A tryptophan in a loop, just after two acidic residues, marks the site on this target, a bacterial DUF3630 domain-containing protein. The starting design is a helical minibinder of 76 residues.

Target sequence: MRTNLEFRSSTLMANPPEDEPQGEATARFLAERLPAHGFEVEKVHAEDWGWRIQIHNEAFPLWIGCGFYPEYPDGVLCFIEPSRPFLRRWFRKIPTQATTEKLADALERIVADSGLAQDLRWWSEKENARG

Starting binder: HRSREERQAIKDFRKLMKKLATANAEEMERLIAEHLKDRAGKPGSGGEAGRSRERFLMLLLQALRQREAAAASSSQ

Predicted structure:
Amino acid sequence: MRTNLEFRSSTLMANPPEDEPQGEATARFLAERLPAHGFEVEKVHAEDWGWRIQIHNEAFPLWIGCGFYPEYPDGVLCFIEPSRPFLRRWFRKIPTQATTEKLADALERIVADSGLAQDLRWWSEKENARG
Amino acid sequence: HRSREERQAIKDFRKLMKKLATANAEEMERLIAEHLKDRAGKPGSGGEAGRSRERFLMLLLQALRQREAAAASSSQ
């Protein structure tokens, strides 16, 4: 399940003002382009660690986290929540993979087509499972 | 919106993030692991914001450990 996307970009990982986390440029760049890929963005806001893109979805809460990736000075980590193939609602399991895969496709196309990113990589299933 | 305890948690987290900005990968791993260990003794503090901070730090820790393992293998 593709849920953790890493890449390098000095443009998308621009340094924030003091007291603000990195990831704003990435989050706003993605949020502006997600509607063309069929996703309605409800909100973009700062977290303590990065930036969050809340995406409209009726079945379950769906969002993207954008933060720095520590291996590189210009490293970006974008992650999709939910990161599990099923969510438990108090009377049923709700599958997530169809929706998160569509979102992953959109993210990859937006980032890859931008010309602003290098070394774009999805984490493997083994890498995802270690968390 | 935020309580004084939550504001202190945010300050502590931001101090960690500043240390990470100048740390090497080994130092980052130790700092993150130590922070997560300290937070494990304070369940429920910070609510959703606290959980998302811990989620992000866990992802970074996984990334650092995965990269360390890959680098060791390729140097053979």

All structures and binding effects described here are predicted rather than measured. Mutations are always in the binder, and each design is compared with its parent, the best design so far.

## Design 1

Q: Binder A63, in helix 3, rests against target Y69 and W123. Does A63G help or hurt?

A: It helps, by prediction, and is carried forward. The G63 backbone hydrogen-bonds to target Y69, which binder L60 now also touches, while several contacts with target F68 fade. Removing the methyl group may let Y69 approach the helix.

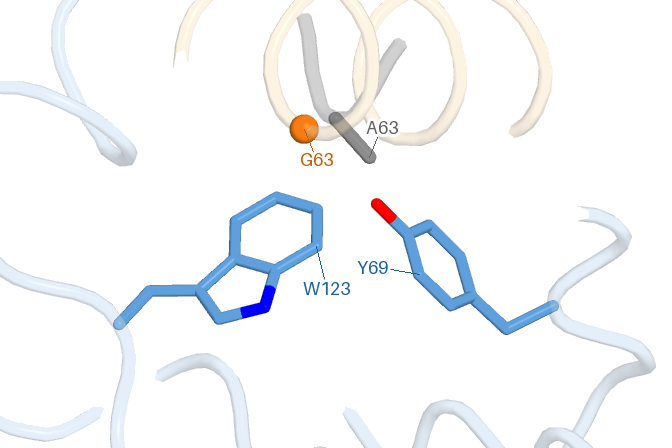
A63G beside target Y69 and W123, with the old residue gray, the new one orange and the target's residues blue. Here and below, any dashes link polar atoms that lie close in one sampled model; the text counts only contacts that most of the models share.

## Design 2

Q: Binder F56, in helix 3, lies against target W49, G67 and F79. Gain, loss or no change from F56V?

A: A large predicted loss, with no reliable placement on the target. Valine is probably too small to span this aromatic surface.

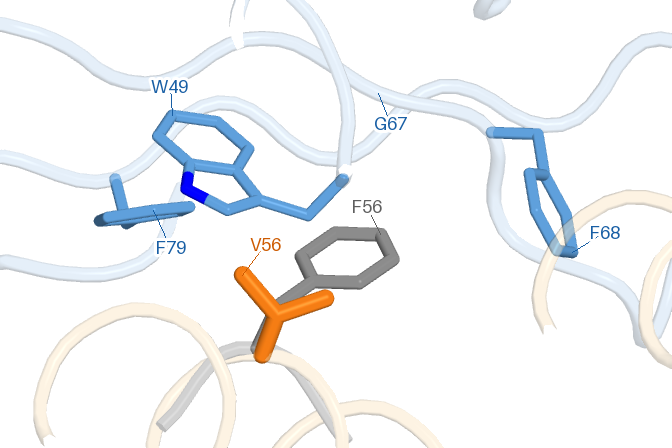
F56V with target W49, G67, F68 and F79.

## Design 3

Q: Binder R53 and R55 form salt bridges with target D48 and E81, respectively. Would R53E/R55E bind weaker than the parent, or stronger?

A: Much weaker, the prediction says, and no dependable binding position emerges. Two attractions plausibly become repulsions, though their shares cannot be separated.

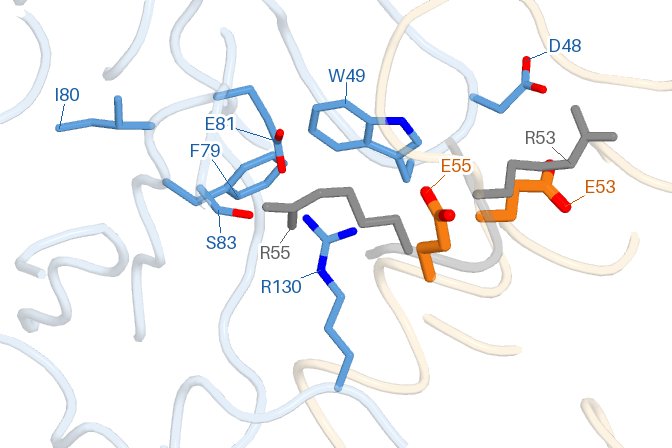
R53E/R55E with target D48, E81 and S83.

## Design 4

Q: Binder M17, in helix 1, grazes target F68, while R55 bonds with target E81 and S83. So if I introduce M17Y/R55S, does binding go down?

A: Yes, predicted binding drops. Y17 meets target F68 and hydrogen-bonds to its backbone, but S55 makes no lasting contact. Either the lost contacts or the bulkier tyrosine could be responsible.

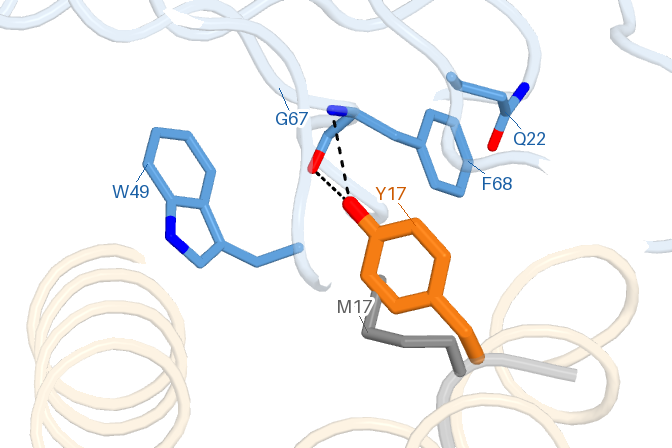
M17Y with target W49, G67 and F68.

## Design 5

Q: Binder L60, in helix 3, touches target Y69 and P70. If we introduce L60F, should we expect improvement?

A: No, expect no meaningful change, so the parent stays. F60 keeps only target P70, and the binder shifts, gaining contacts through its S52 and losing others. These trades may cancel.

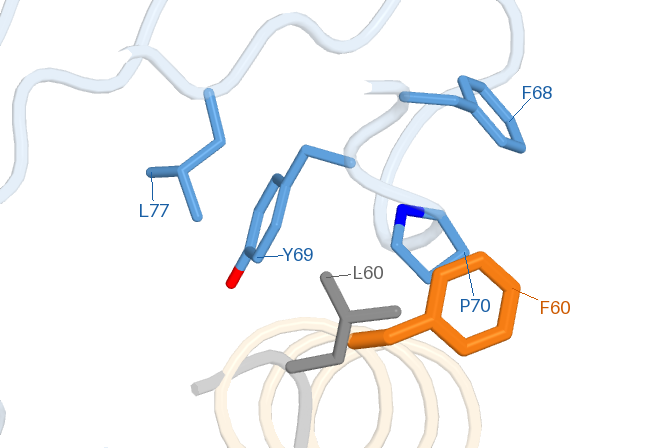
L60F with target Y69 and P70.

## Design 6

Q: Binder F13, in helix 1, and F56 both lean on target W49. What does F13H/F56I do to target engagement?

A: Much weaker engagement is predicted, with no convincing bound arrangement. The valine result suggests that losing the ring at 56 could suffice, although H13 may contribute.

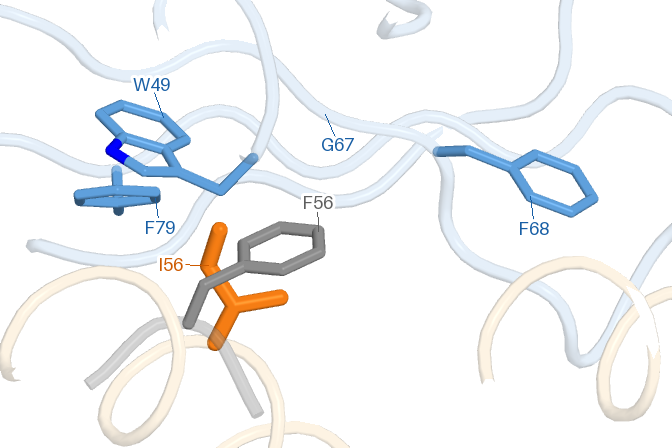
F56I with target W49, G67 and F79.

## Design 7

Q: The parent's F56 spans target W49, G67 and F79. Does F56L help or hurt?

A: It hurts badly in the model, leaving the binder's position uncertain. Leucine is hydrophobic too, so a flat ring seems to matter beyond greasiness alone.

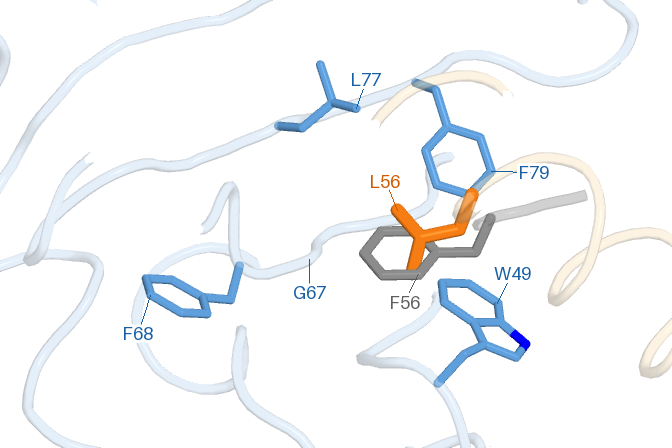
F56L with target W49, L77 and F79.

## Design 8

Q: Binder L20, in helix 1, touches target P70, and F56 sits against target W49, G67 and F79. Gain, loss or no change from L20I/F56E?

A: A large computed loss, without a trustworthy complex. Putting a charge against aromatic rings is the likelier cause; the effect of L20I alone is unknown.

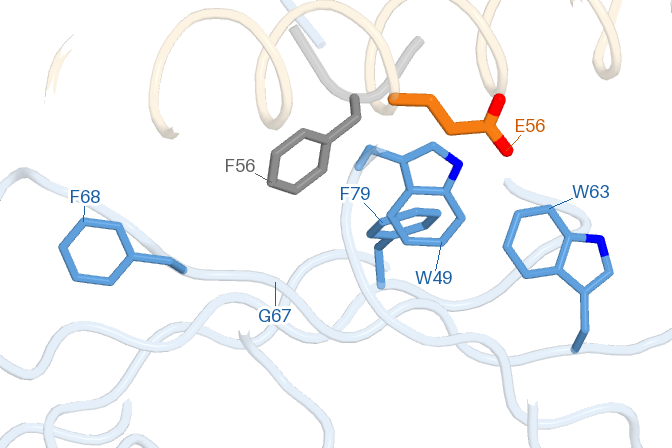
F56E with target W49, W63 and F79.

## Design 9

Q: Binder R55 pairs with target E81, and L60 covers target Y69 and P70. Would R55H/L60V bind weaker than the parent, or stronger?

A: Stronger, by prediction, and both mutations are kept. H55 hydrogen-bonds to target E81, V60 retains leucine's partners, and binder Q62 gains contact with target W123 and E127. Shorter side chains may seat the helix better, but neither can be credited alone.

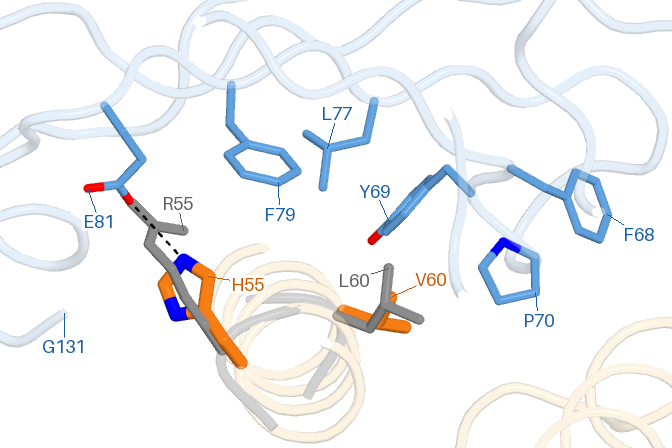
R55H/L60V with target Y69, P70 and E81.

## Design 10

Q: In helix 3, binder M58 has no regular partner and L64 lies against target E71. So if I introduce M58E/L64K, does binding go down?

A: No, predicted binding rises sharply, making this the parent. K64 adds a salt bridge to target E71, while E58 stays unengaged. Binder I10 also gains target D19, E20 and P21, as some other contacts lapse. The new charge pair is the likeliest explanation, though E58 could act indirectly.

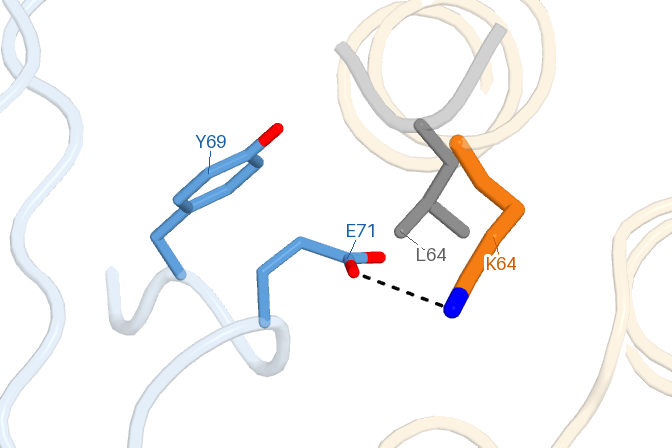
L64K with target Y69 and E71.

## Design 11

Q: Binder F13 and R53 both contact target D48 and W49, with R53 forming a salt bridge to the aspartate. If we introduce F13L/R53V, should we expect improvement?

A: No, expect a decline. L13 keeps both partners, but V53 keeps only target W49. Binder R39 now pairs with target D48, apparently without making up for the lost arginine, the lost ring or both.

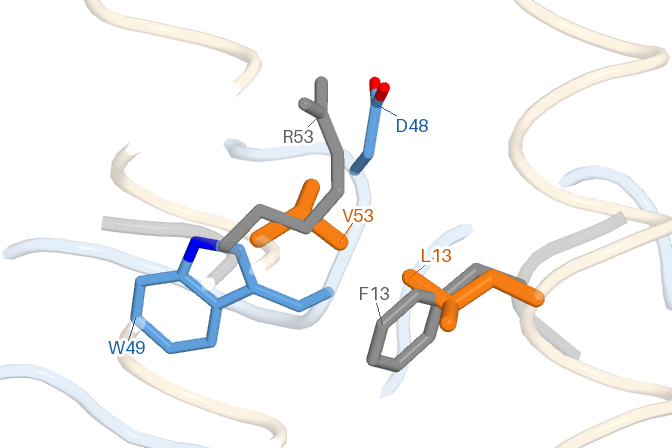
F13L/R53V with target D48 and W49.

## Design 12

Q: Binder R2, in a loop, only brushes the target, while K64 pairs with target E71. What does R2V/K64N do to engagement?

A: Far weaker engagement is predicted. V2 holds no contact, N64 merely skims target Y69 and E71, and the binder moves, losing the recent gains at its I10. The missing salt bridge is the main suspect, though R2V is not ruled out.

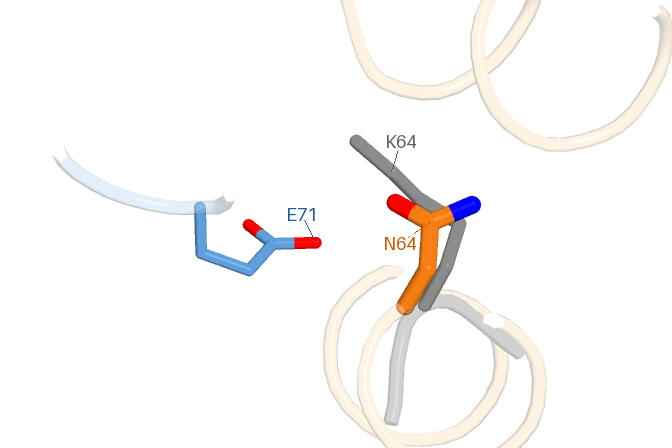
K64N with target E71.

## Design 13

Q: Binder H55 touches target F79 and hydrogen-bonds to target E81. Does H55T help or hurt?

A: Neither, in the model, so H55 stays. T55 keeps only the contact with target F79, suggesting that the hydrogen bond is dispensable.

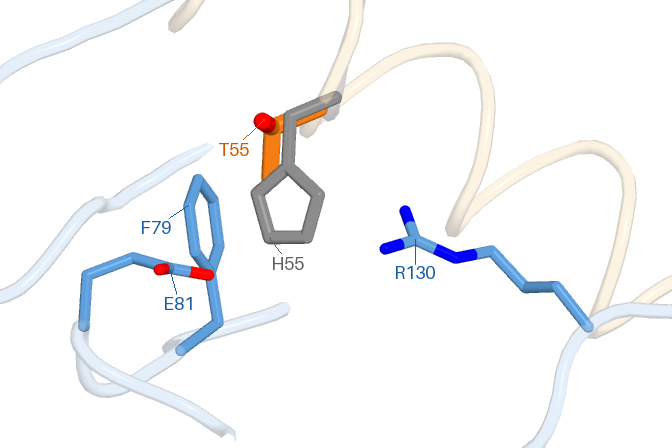
H55T with target F79 and E81.

## Design 14

Q: Binder M28, in helix 2, hardly reaches target E71, while F56 nestles against target W49, G67, L77 and F79. Gain, loss or no change from M28G/F56Y?

A: No real change is predicted, and the parent stays. G28 has no stable contact. Y56 keeps phenylalanine's partners and hydrogen-bonds to the backbone of target G67 and F68. The ring appears to preserve the fit, while the extra bonds bring no net benefit in this pairing.

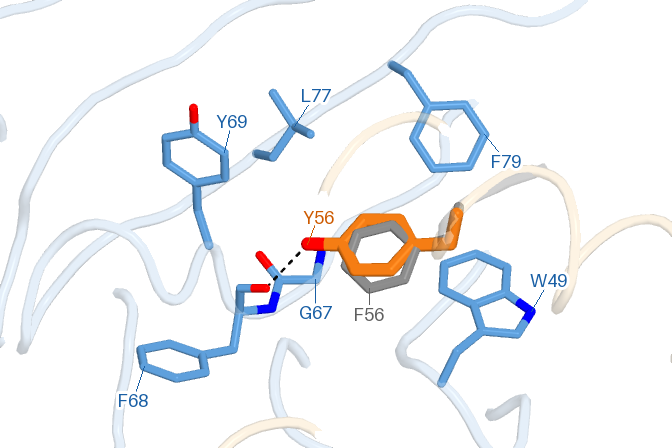
F56Y with target W49, G67, F68 and F79.

## Design 15

Q: Binder R2 touches the target lightly, and F13 rests on target D48 and W49. Would R2K/F13W bind weaker than the parent, or stronger?

A: Neither; predicted binding is roughly equal, and the mutations are not kept. K2 remains peripheral. W13 holds the same partners and adds a hydrogen bond to the backbone of target W49, so there seems to be room for a larger ring.

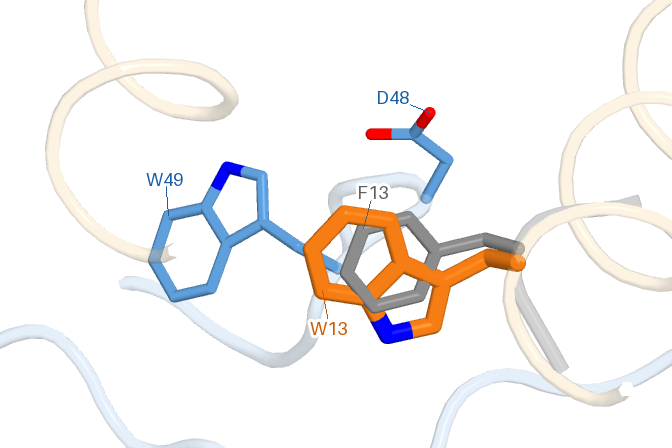
F13W with target D48 and W49.

## Design 16

Q: Binder L59, in helix 3, sits among target N4, L77, F79 and W123, and K64 pairs with target E71. So if I introduce L59R/K64D, does binding go down?

A: Yes, predicted binding drops steeply. R59 keeps those neighbours and pairs with target E81, but binder H55 loses its bond to that glutamate. D64 faces the like charge of target E71. Repulsion there and a charge in the hydrophobic patch may both contribute.

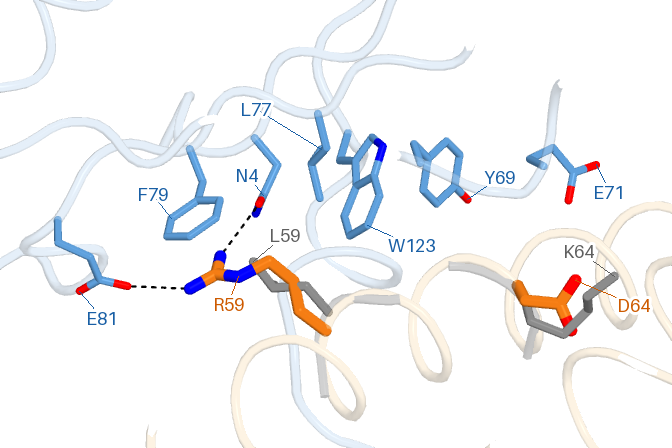
L59R/K64D with target E71, F79, E81 and W123.

## What the target wants

The best design overall is design 10, carrying R55H/M58E/L60V/A63G/K64 in place of the original residues, with K64 arising from L64K. It is predicted to bind far better than the start, with a confidently modelled interface.

Final binder: HRSREERQAIKDFRKLMKKLATANAEEMERLIAEHLKDRAGKPGSGGEAGRSREHFLELVLQGKRQREAAAASSSQ

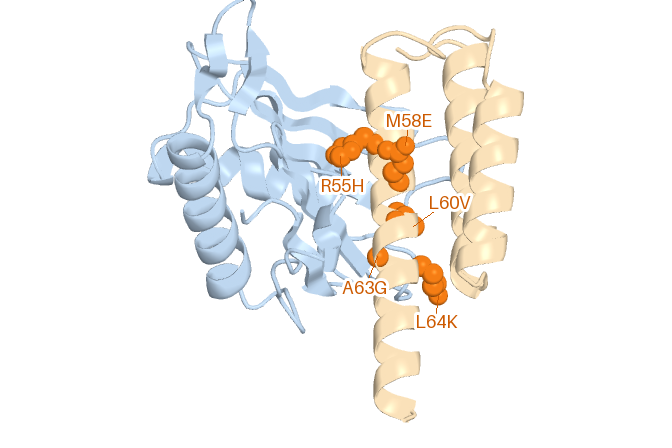
The whole final complex, with the target pale blue, the binder pale orange and side chains that differ from the start as orange spheres.

The predictions favor a hydrophobic centre on helix 3. Binder position 56 needs an aromatic ring, F or Y, against target W49, L77 and F79. Beside it, the best design has leucine at 59 against target F79 and W123, and valine at 60 on target P70. Glycine is favored over alanine at 63, while histidine and threonine serve about equally at 55. On helix 1, F or W at 13 covers target D48 and W49.

Around that centre, the predictions favor positive charges facing target acids: binder R53 by target D48, and binder K64 by target E71, though the evidence comes from paired mutations. They argue against aliphatic or acidic residues at 56, against removing or reversing those positive charges and, less certainly, against arginine at 59.